The target was a thermonuclease family protein from Brachyspira.

Target sequence: MDGDTISYNNNLYRFIGIDAPELEQVYGKEARDYVSNLIKNSDKVSMLVSSYDIFDRILCHVLIDDVPLAYYMIEEKLAKETVLKYGDNGFSEIASNIVYLSKFQGRRKFTDPARYRRENR

Starting nanobody, numbered sequentially along the chain: DVQLVESGGGSVQAGGSLRLSCAASGKDVLIKYMGWFRQAPGKEREGVAAGNTLGNGRYYADSVKGRFTVSLDNAENTVYLQMNSLKPEDTALYYCAARVRLSLRPLDEEYYDYWGQGTQVTVSS

Modelled complex:
């Protein structure tokens, strides 16, 4: 489990619209721990499910006290937005806010996870 | 630099209603929550209600649930508090506040960055 996925009841869930550092990447454990902390310390957790990816992960937005988890991750600079490249996955308002928030983010704290994966194969 | 201006306070009899409003003005800062706090004489200031500006999250203290409604007009950077079924114990100075970080605990004043001057609400028996 890392900063953009969780496992629950033998299903893997992938968070839409963001890409977090890999577990072994700089800030990878911080991103994972921040997600865990948000879930543990919230009053309400729910999901908006979109579809499945090619690896049978459930594509979703997780809502932490009615706020998309992606917003927290972008604000903390623990994830890179992916909406401009991959689209809105059926949640246009949330996707627009992810892009909007990322414009205030400044520099991310970590190497682009896609680049990291290529360089460490 | 954000400035908050409250209006709508006043005196009503128990069972009555009041509507508070608060407009935010100022620099290019993305406000994430707007909310209402109150302080009765001799008591600590407490969170009353707040709303998230980027979604539908609305949060209430237990003492006001079902009686008060917070709403937002994002185009005007304005928050409203509709107070119904008012009780004498709702008498307080009501402050508008704005917060620029998402963080948990939407009614915790520690996380609010900007504050209004307050507007008095007095509920008589």
């Amino acid at each position: 489990m890392d900063g953009d996925t969780i496992s629950y009841n033998n299903n893997l869930y992938r968070f839409i619209g963001i890409d977090a550092p890999e577990l072994e990447q700089v800030y990878g454990k911080e991103a994972r721990d921040y997600v865990s902390n948000l879930i543990k310390n919230s009053d309400k957790v729910s999901m908006l499910v979109s579809s499945y990816d090619i690896f049978d992960r459930i594509l979703c937005h997780v809502l932490i006290d009615d706020v998309p988890l992606a917003y927290y991750m972008i604000e903390e600079k623990l994830a890179k937005e992916t909406v401009l490249k991959y689209g809105d996955n059926g949640f246009s308002e949330i996707a627009s806010n992810i892009v909007y928030l990322s414009k205030f983010q400044g520099r991310r704290k970590f190497t682009d996870p896609a680049r990291y994966r290529r360089e460490n194969r | 630099d954000v400035q908050l201006v409250e209006s709508g306070g006043g005196s009503v009899q128990a069972g009555g209603s009041l509507r508070l409003s608060c407009a935010a003005s100022g620099k290019d800062v993305l406000i994430k929550y707007m909310g209402w706090f109150r302080q009765a004489p001799g008591k600590e200031r407490e969170g009353v209600a707040a709303g998230n500006t980027l979604g539908n999250g609305r949060y209430y203290a237990d003492s006001v649930k079902g009686r008060f409604t917070v709403s937002l007009d994002n185009a005007e950077n304005t928050v409203y508090l509709q107070m119904n079924s008012l009780k004498p114990e709702d008498t307080a100075l009501y402050y508008c506040a704005a917060r620029v970080r998402l963080s948990l605990r939407p009614l915790d004043e520690e996380y609010y960055d900007y504050w209004g001057q307050g507007t008095q609400v007095t509920v008589s028996s």

All structures and effects on binding came from comparing computer predictions, and none was measured.

## Mutant 1

Leu54→Asp + Leu102→Gly replaced two nanobody leucines. Leu54, in CDR2, lay against target Tyr71 and Leu101, while Leu102, in CDR3, met target Tyr71, Tyr72 and Glu75. The pair amounted to a severe downgrade in predicted binding, and the starting nanobody remained the parent sequence. No reliable complex emerged, plausibly because one nonpolar contact acquired a charge and the other lost its side chain.

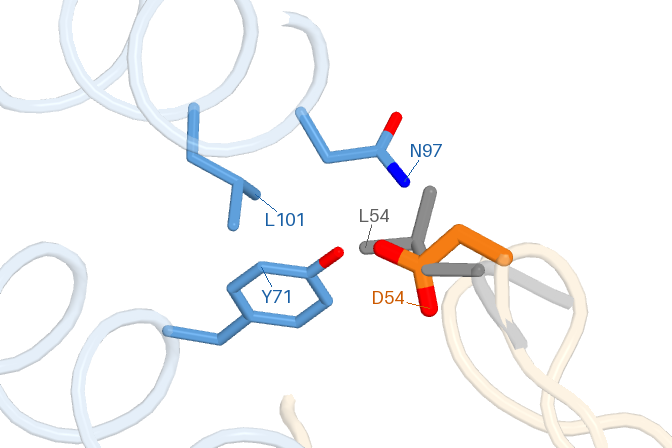
Leu54→Asp overlaid on the parent pose near target Tyr71, Asn97 and Leu101, with the old side chain gray, the new orange and target residues blue. These views use one predicted model apiece and draw its polar contacts as dashes; a bond that most other predictions lack is treated as absent in the text.

## Mutant 2

Leu30→Ser + Arg101→Met altered a CDR1 leucine resting on target Tyr100 and Phe104, and a CDR3 arginine salt-bridged to target Glu76. The predicted change in binding was a large decrease. The nanobody could not be placed with confidence, perhaps because serine covered the rings poorly and methionine offered no charge.

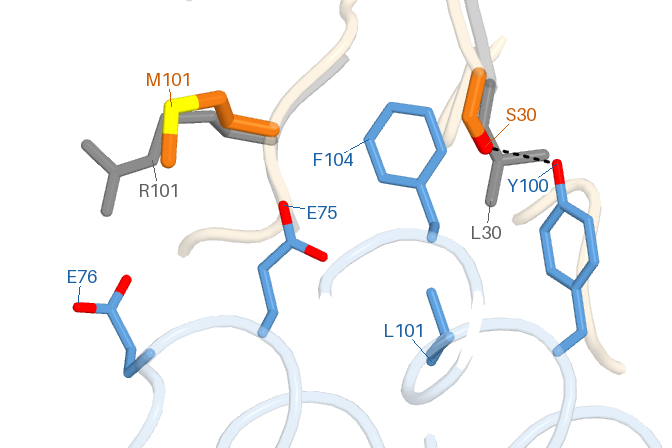
Leu30→Ser + Arg101→Met with target Glu75, Glu76, Tyr100, Leu101 and Phe104.

## Mutant 3

In Tyr33→Asp + Asn52→Arg, the original tyrosine grazed target Val67 and Tyr72, and the asparagine sat against that same valine. Computed binding was much weaker, with no dependable pose. Charged groups may have been poor neighbours for the nonpolar valine.

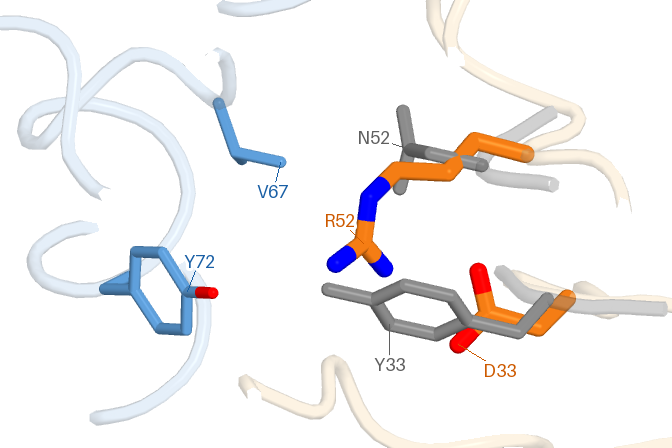
Tyr33→Asp + Asn52→Arg with target Val67 and Tyr72.

## Mutant 4

Leu30→Ile + Asp113→Asn changed the leucine on target Tyr100 and Phe104, and a CDR3 aspartate with no persistent contact. The outcome was a predicted gain in binding, and this mutant became the parent sequence. Ile30 kept both aromatic partners, while Asn113 still made no lasting contact. A better fit or the loss of negative charge might have helped, but the contacts did not explain the gain.

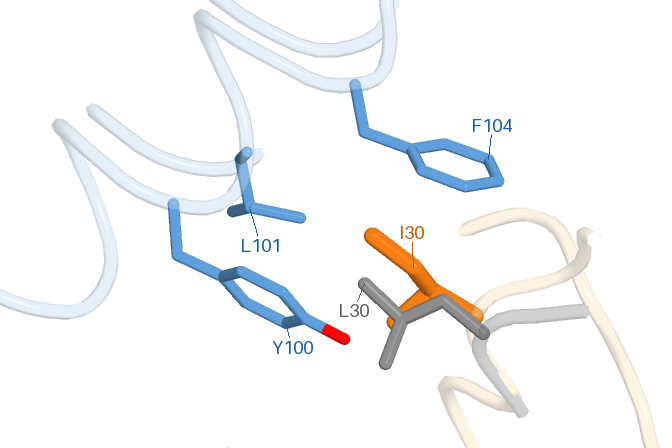
Leu30→Ile with target Tyr100, Leu101 and Phe104.

## Mutant 5

Tyr59→Thr + Leu102→Val shortened two side chains. Tyr59, in CDR2, had leaned on target Asp65 and hydrogen-bonded to its backbone, and Leu102 had touched target Tyr71, Tyr72 and Glu75. Modelled with the target, the mutant appeared a far weaker binder. Its placement was uncertain, and the shorter, β-branched residues may have failed to reach those partners.

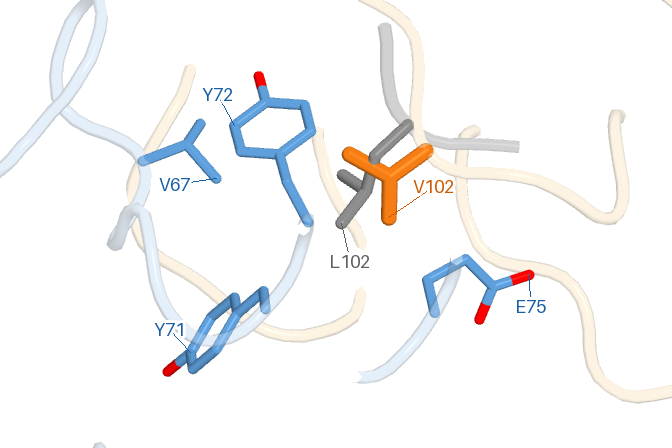
Leu102→Val with target Val67, Tyr71, Tyr72 and Glu75.

## Mutant 6

Gly57→His + Val100→Ile enlarged nanobody residues that only brushed target Asp66 and Glu75, respectively. Together they were a major downgrade to predicted binding. His57 touched target Asp43, Asp65 and Asp66, hydrogen-bonding to the first, while Ile100 stayed marginal. However, nanobody Leu54 lost its contact with target Leu101 and its backbone hydrogen bond to target Asn97, and nanobody Tyr59 switched its bond from the backbone of target Asp65 to the side chain. Accommodating histidine may have displaced CDR2.

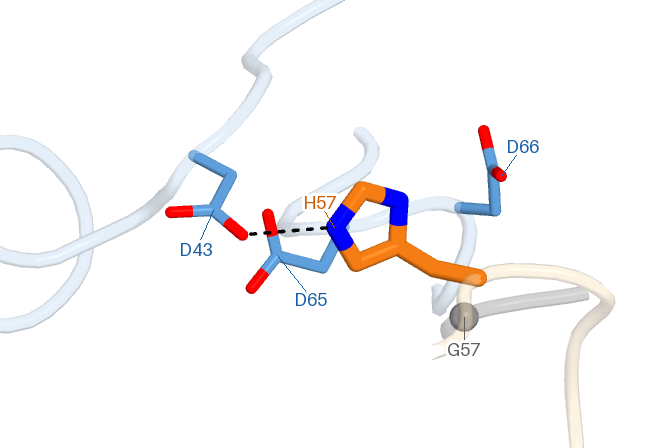
Gly57→His with target Asp43, Asp65 and Asp66, the parent overlaid on the new pose.

## Mutant 7

Tyr33→Trp + Leu102→Thr affected light contacts with target Val67 and Tyr72, and the leucine's packing against target Tyr71, Tyr72 and Glu75. Predicted binding decreased sharply, and no convincing complex formed. Threonine was probably too short and polar to replace leucine, although the bulkier tryptophan could also have interfered.

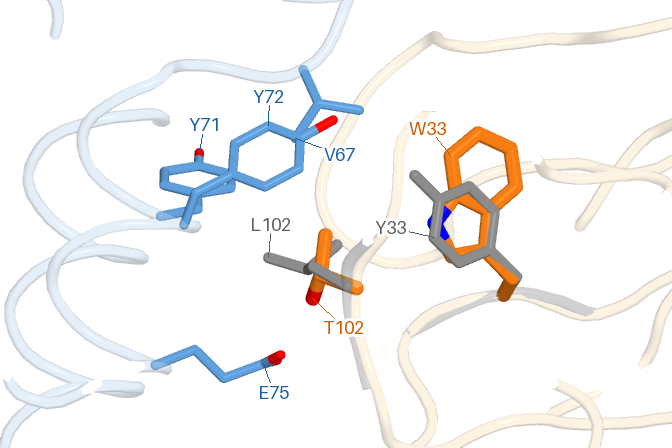
Tyr33→Trp + Leu102→Thr overlaid on the parent pose, with target Val67, Tyr71, Tyr72 and Glu75.

## Mutant 8

Tyr59→Arg + Ser103→Asp replaced the tyrosine bonded to the backbone of target Asp65 and a serine that skimmed target Tyr72. The computation gave much weaker binding. Arg59 formed salt bridges with target Asp43 and Asp65, but Asp103 lay near target Tyr72 and Glu75, and nanobody Leu104 lost a contact with target Ser42. Exposed salt bridges may not have repaid the loss of the ring or the repulsion between neighbouring acids.

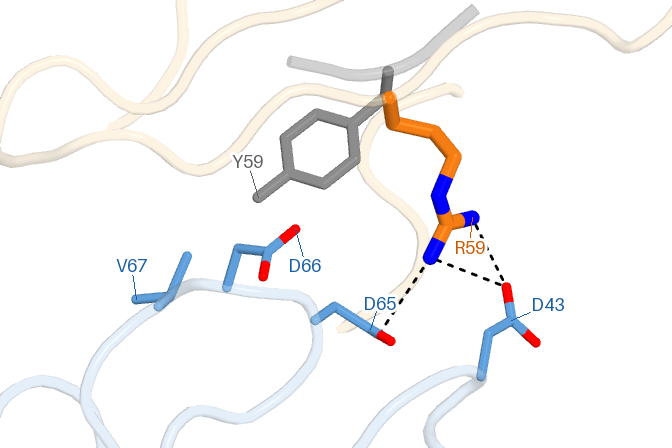
Tyr59→Arg with target Asp43, Asp65, Asp66 and Val67.

## Mutant 9

Gly55→Ser + Val100→Leu changed a CDR2 glycine with no stable partner and the valine at the edge of target Glu75. The result was a gain in predicted binding, and both mutations entered the parent sequence. Ser55 hydrogen-bonded to the backbone of target Asp66, and the backbone of nanobody Leu54 gained a bond to target Tyr71. Leu100 remained peripheral, so firmer anchoring of CDR2 was a plausible explanation, though neither mutation was tested alone.

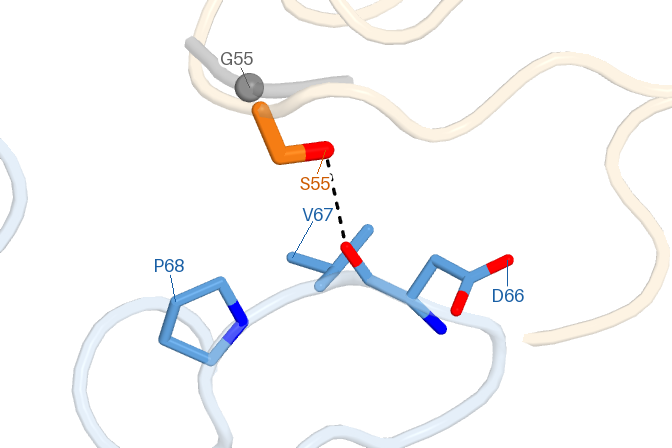
Gly55→Ser with target Asp66, Val67 and Pro68.

## Mutant 10

Gly57→Ser + Leu104→Pro altered the glycine beside target Asp66 and a CDR3 leucine nestled against target Leu38, Asn41 and Ser42. In the model, this mutant seemed to bind far more weakly. Pro104 lost target Leu38. Ser57 bonded to the backbone of target Asp66, and nanobody Arg105 gained hydrogen bonds, but both bonds acquired in mutant 9 disappeared. The two loops had probably rearranged at a net cost.

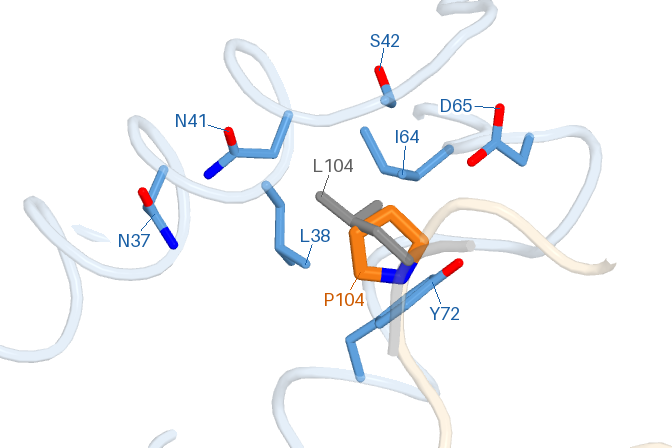
Leu104→Pro amid target residues including Leu38, Asn41 and Ser42.

## Mutant 11

Leu54→Phe + Gly57→Leu added bulk to CDR2, where Leu54 fitted among target Tyr71, Asn97 and Leu101, and Gly57 grazed target Asp66. This was a steep downgrade to expected binding, with no trustworthy pose. Both replacements were hydrophobic, which suggested that crowding or altered loop shape was responsible.

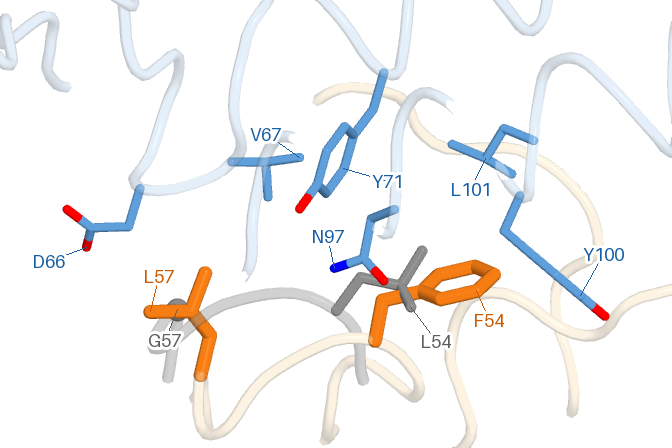
Leu54→Phe + Gly57→Leu with target Asp66, Val67, Tyr71, Asn97, Tyr100 and Leu101.

## Mutant 12

Asn52→Gly + Leu104→Ile removed the side chain on target Val67 and reshaped the one on target Leu38, Asn41 and Ser42. The predicted change was a large fall in binding. Gly52 made no consistent contact, Ile104 kept only target Asn41, and nanobody Ser55 lost its hydrogen bond. New packing elsewhere apparently could not compensate, and even leucine's isomer did not reproduce its contacts.

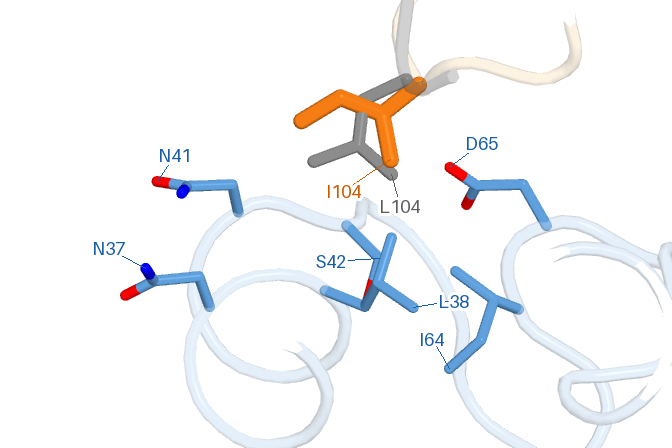
Leu104→Ile amid target residues including Leu38, Asn41 and Ser42.

## Mutant 13

Asp28→Ile + Leu54→Asn changed a CDR1 aspartate just reaching target Phe104 and the leucine among target Tyr71, Asn97 and Leu101. Binding was computed to be far weaker, and the pose was unresolved. Asparagine resembles leucine in size, but its polar amide probably suited this largely nonpolar site poorly.

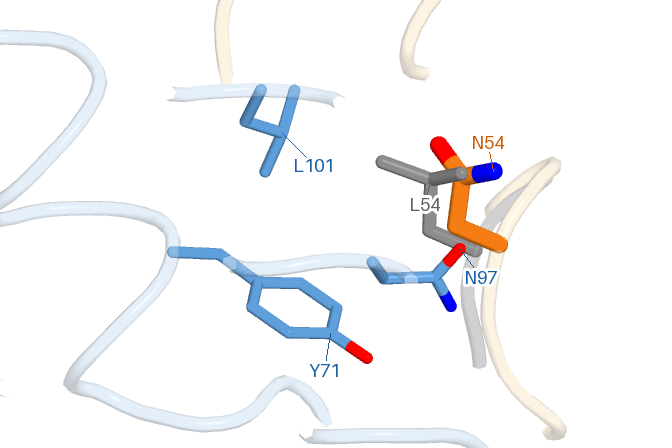
Leu54→Asn overlaid on the parent pose, with target Tyr71, Asn97 and Leu101.

## Mutant 14

Ile30→Leu + Leu54→Ser restored the original residue against target Tyr100 and Phe104, and shrank the one against target Tyr71, Asn97 and Leu101. The outcome was a heavy loss of predicted binding, without a reliable complex. Because Leu30 had been accommodated in the starting nanobody, lost packing at position 54 was the likelier main cause.

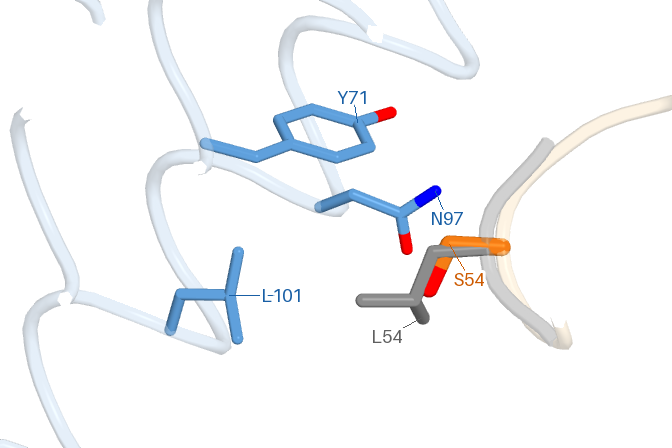
Leu54→Ser overlaid on the parent pose, with target Tyr71, Asn97 and Leu101.

## Mutant 15

Asp28→Asn + Ser55→Leu replaced the aspartate near target Phe104 and the serine bonded to the backbone of target Asp66. The modelled mutant looked a much weaker binder and had no well-defined placement. Leucine lacked the hydroxyl for that bond and may have crowded the target loop, though the other mutation could have contributed.

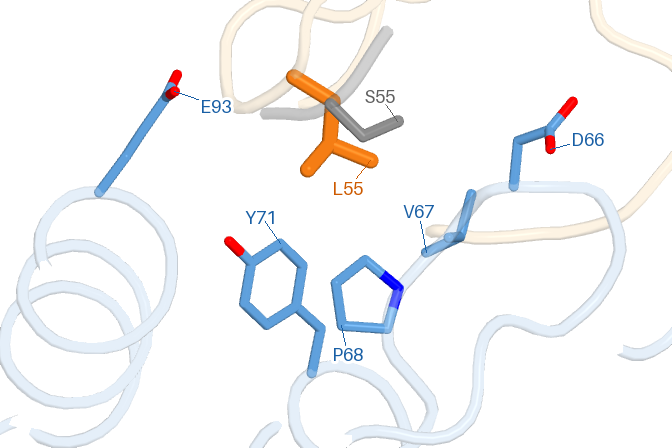
Ser55→Leu with target Asp66, Val67, Pro68, Tyr71 and Glu93.

## Mutant 16

Leu54→Tyr + Leu104→Asn exchanged one leucine touching target Tyr71, Asn97 and Leu101, and another touching target Leu38, Asn41 and Ser42. The pair represented a large downgrade in predicted binding and yielded no credible pose. Tyrosine may have been too large for the first site, and asparagine too polar for the second.

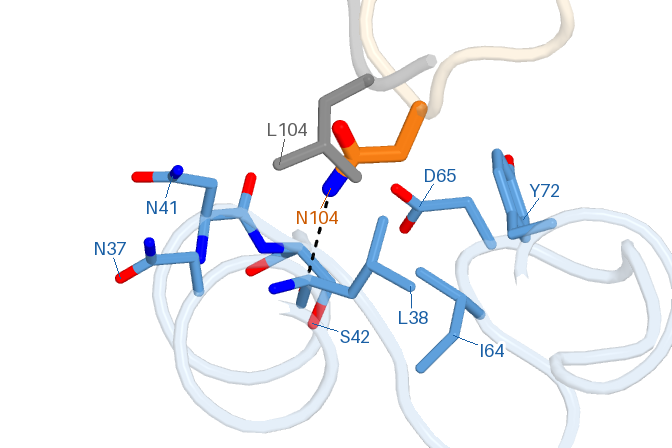
Leu104→Asn amid target residues including Leu38, Asn41 and Ser42.

## What the predictions favored

The best design was mutant 9, carrying Leu30→Ile + Gly55→Ser + Val100→Leu + Asp113→Asn. Its interface was modelled with confidence, and it was predicted to bind far better than the starting nanobody.

Final sequence: DVQLVESGGGSVQAGGSLRLSCAASGKDVIIKYMGWFRQAPGKEREGVAAGNTLSNGRYYADSVKGRFTVSLDNAENTVYLQMNSLKPEDTALYYCAARLRLSLRPLDEEYYNYWGQGTQVTVSS

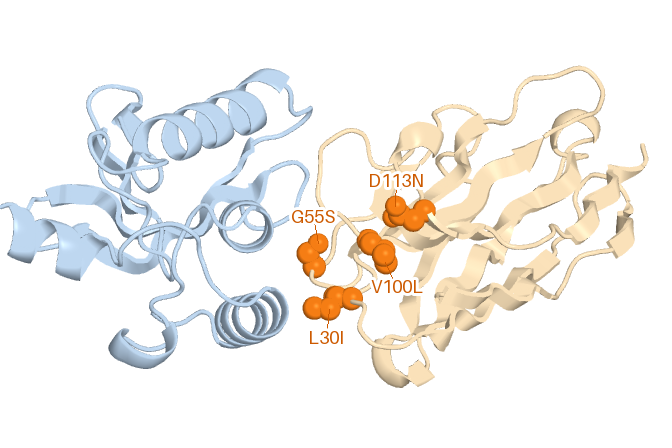
The final complex, with the target pale blue, the nanobody pale orange and side chains differing from the start as orange spheres.

The predictions favored aliphatic nanobody side chains against the target's helices: Ile30 on target Tyr100 and Phe104, Leu54 on target Tyr71 and Leu101, Leu102 on target Tyr71 and Tyr72, and Leu104 on target Leu38. Nanobody Lys32 and Arg101 supplied positive charge for the acidic patch of target Glu75 and Glu76. Along the target loop from Asp65 to Val67, nanobody Ser55 and Tyr59 offered hydroxyls to the backbone, while nanobody Asn52 packed against the valine.

Mutations always came in pairs, so individual preferences remained inferences. Nevertheless, every mutant that replaced nanobody Leu54, Leu102 or Leu104, or gave Gly57 a side chain, was predicted to bind far worse. The predictions favored keeping leucine's particular shape at those three sites, leaving position 57 as glycine, and avoiding new polar contacts made at the expense of existing packing and backbone hydrogen bonds.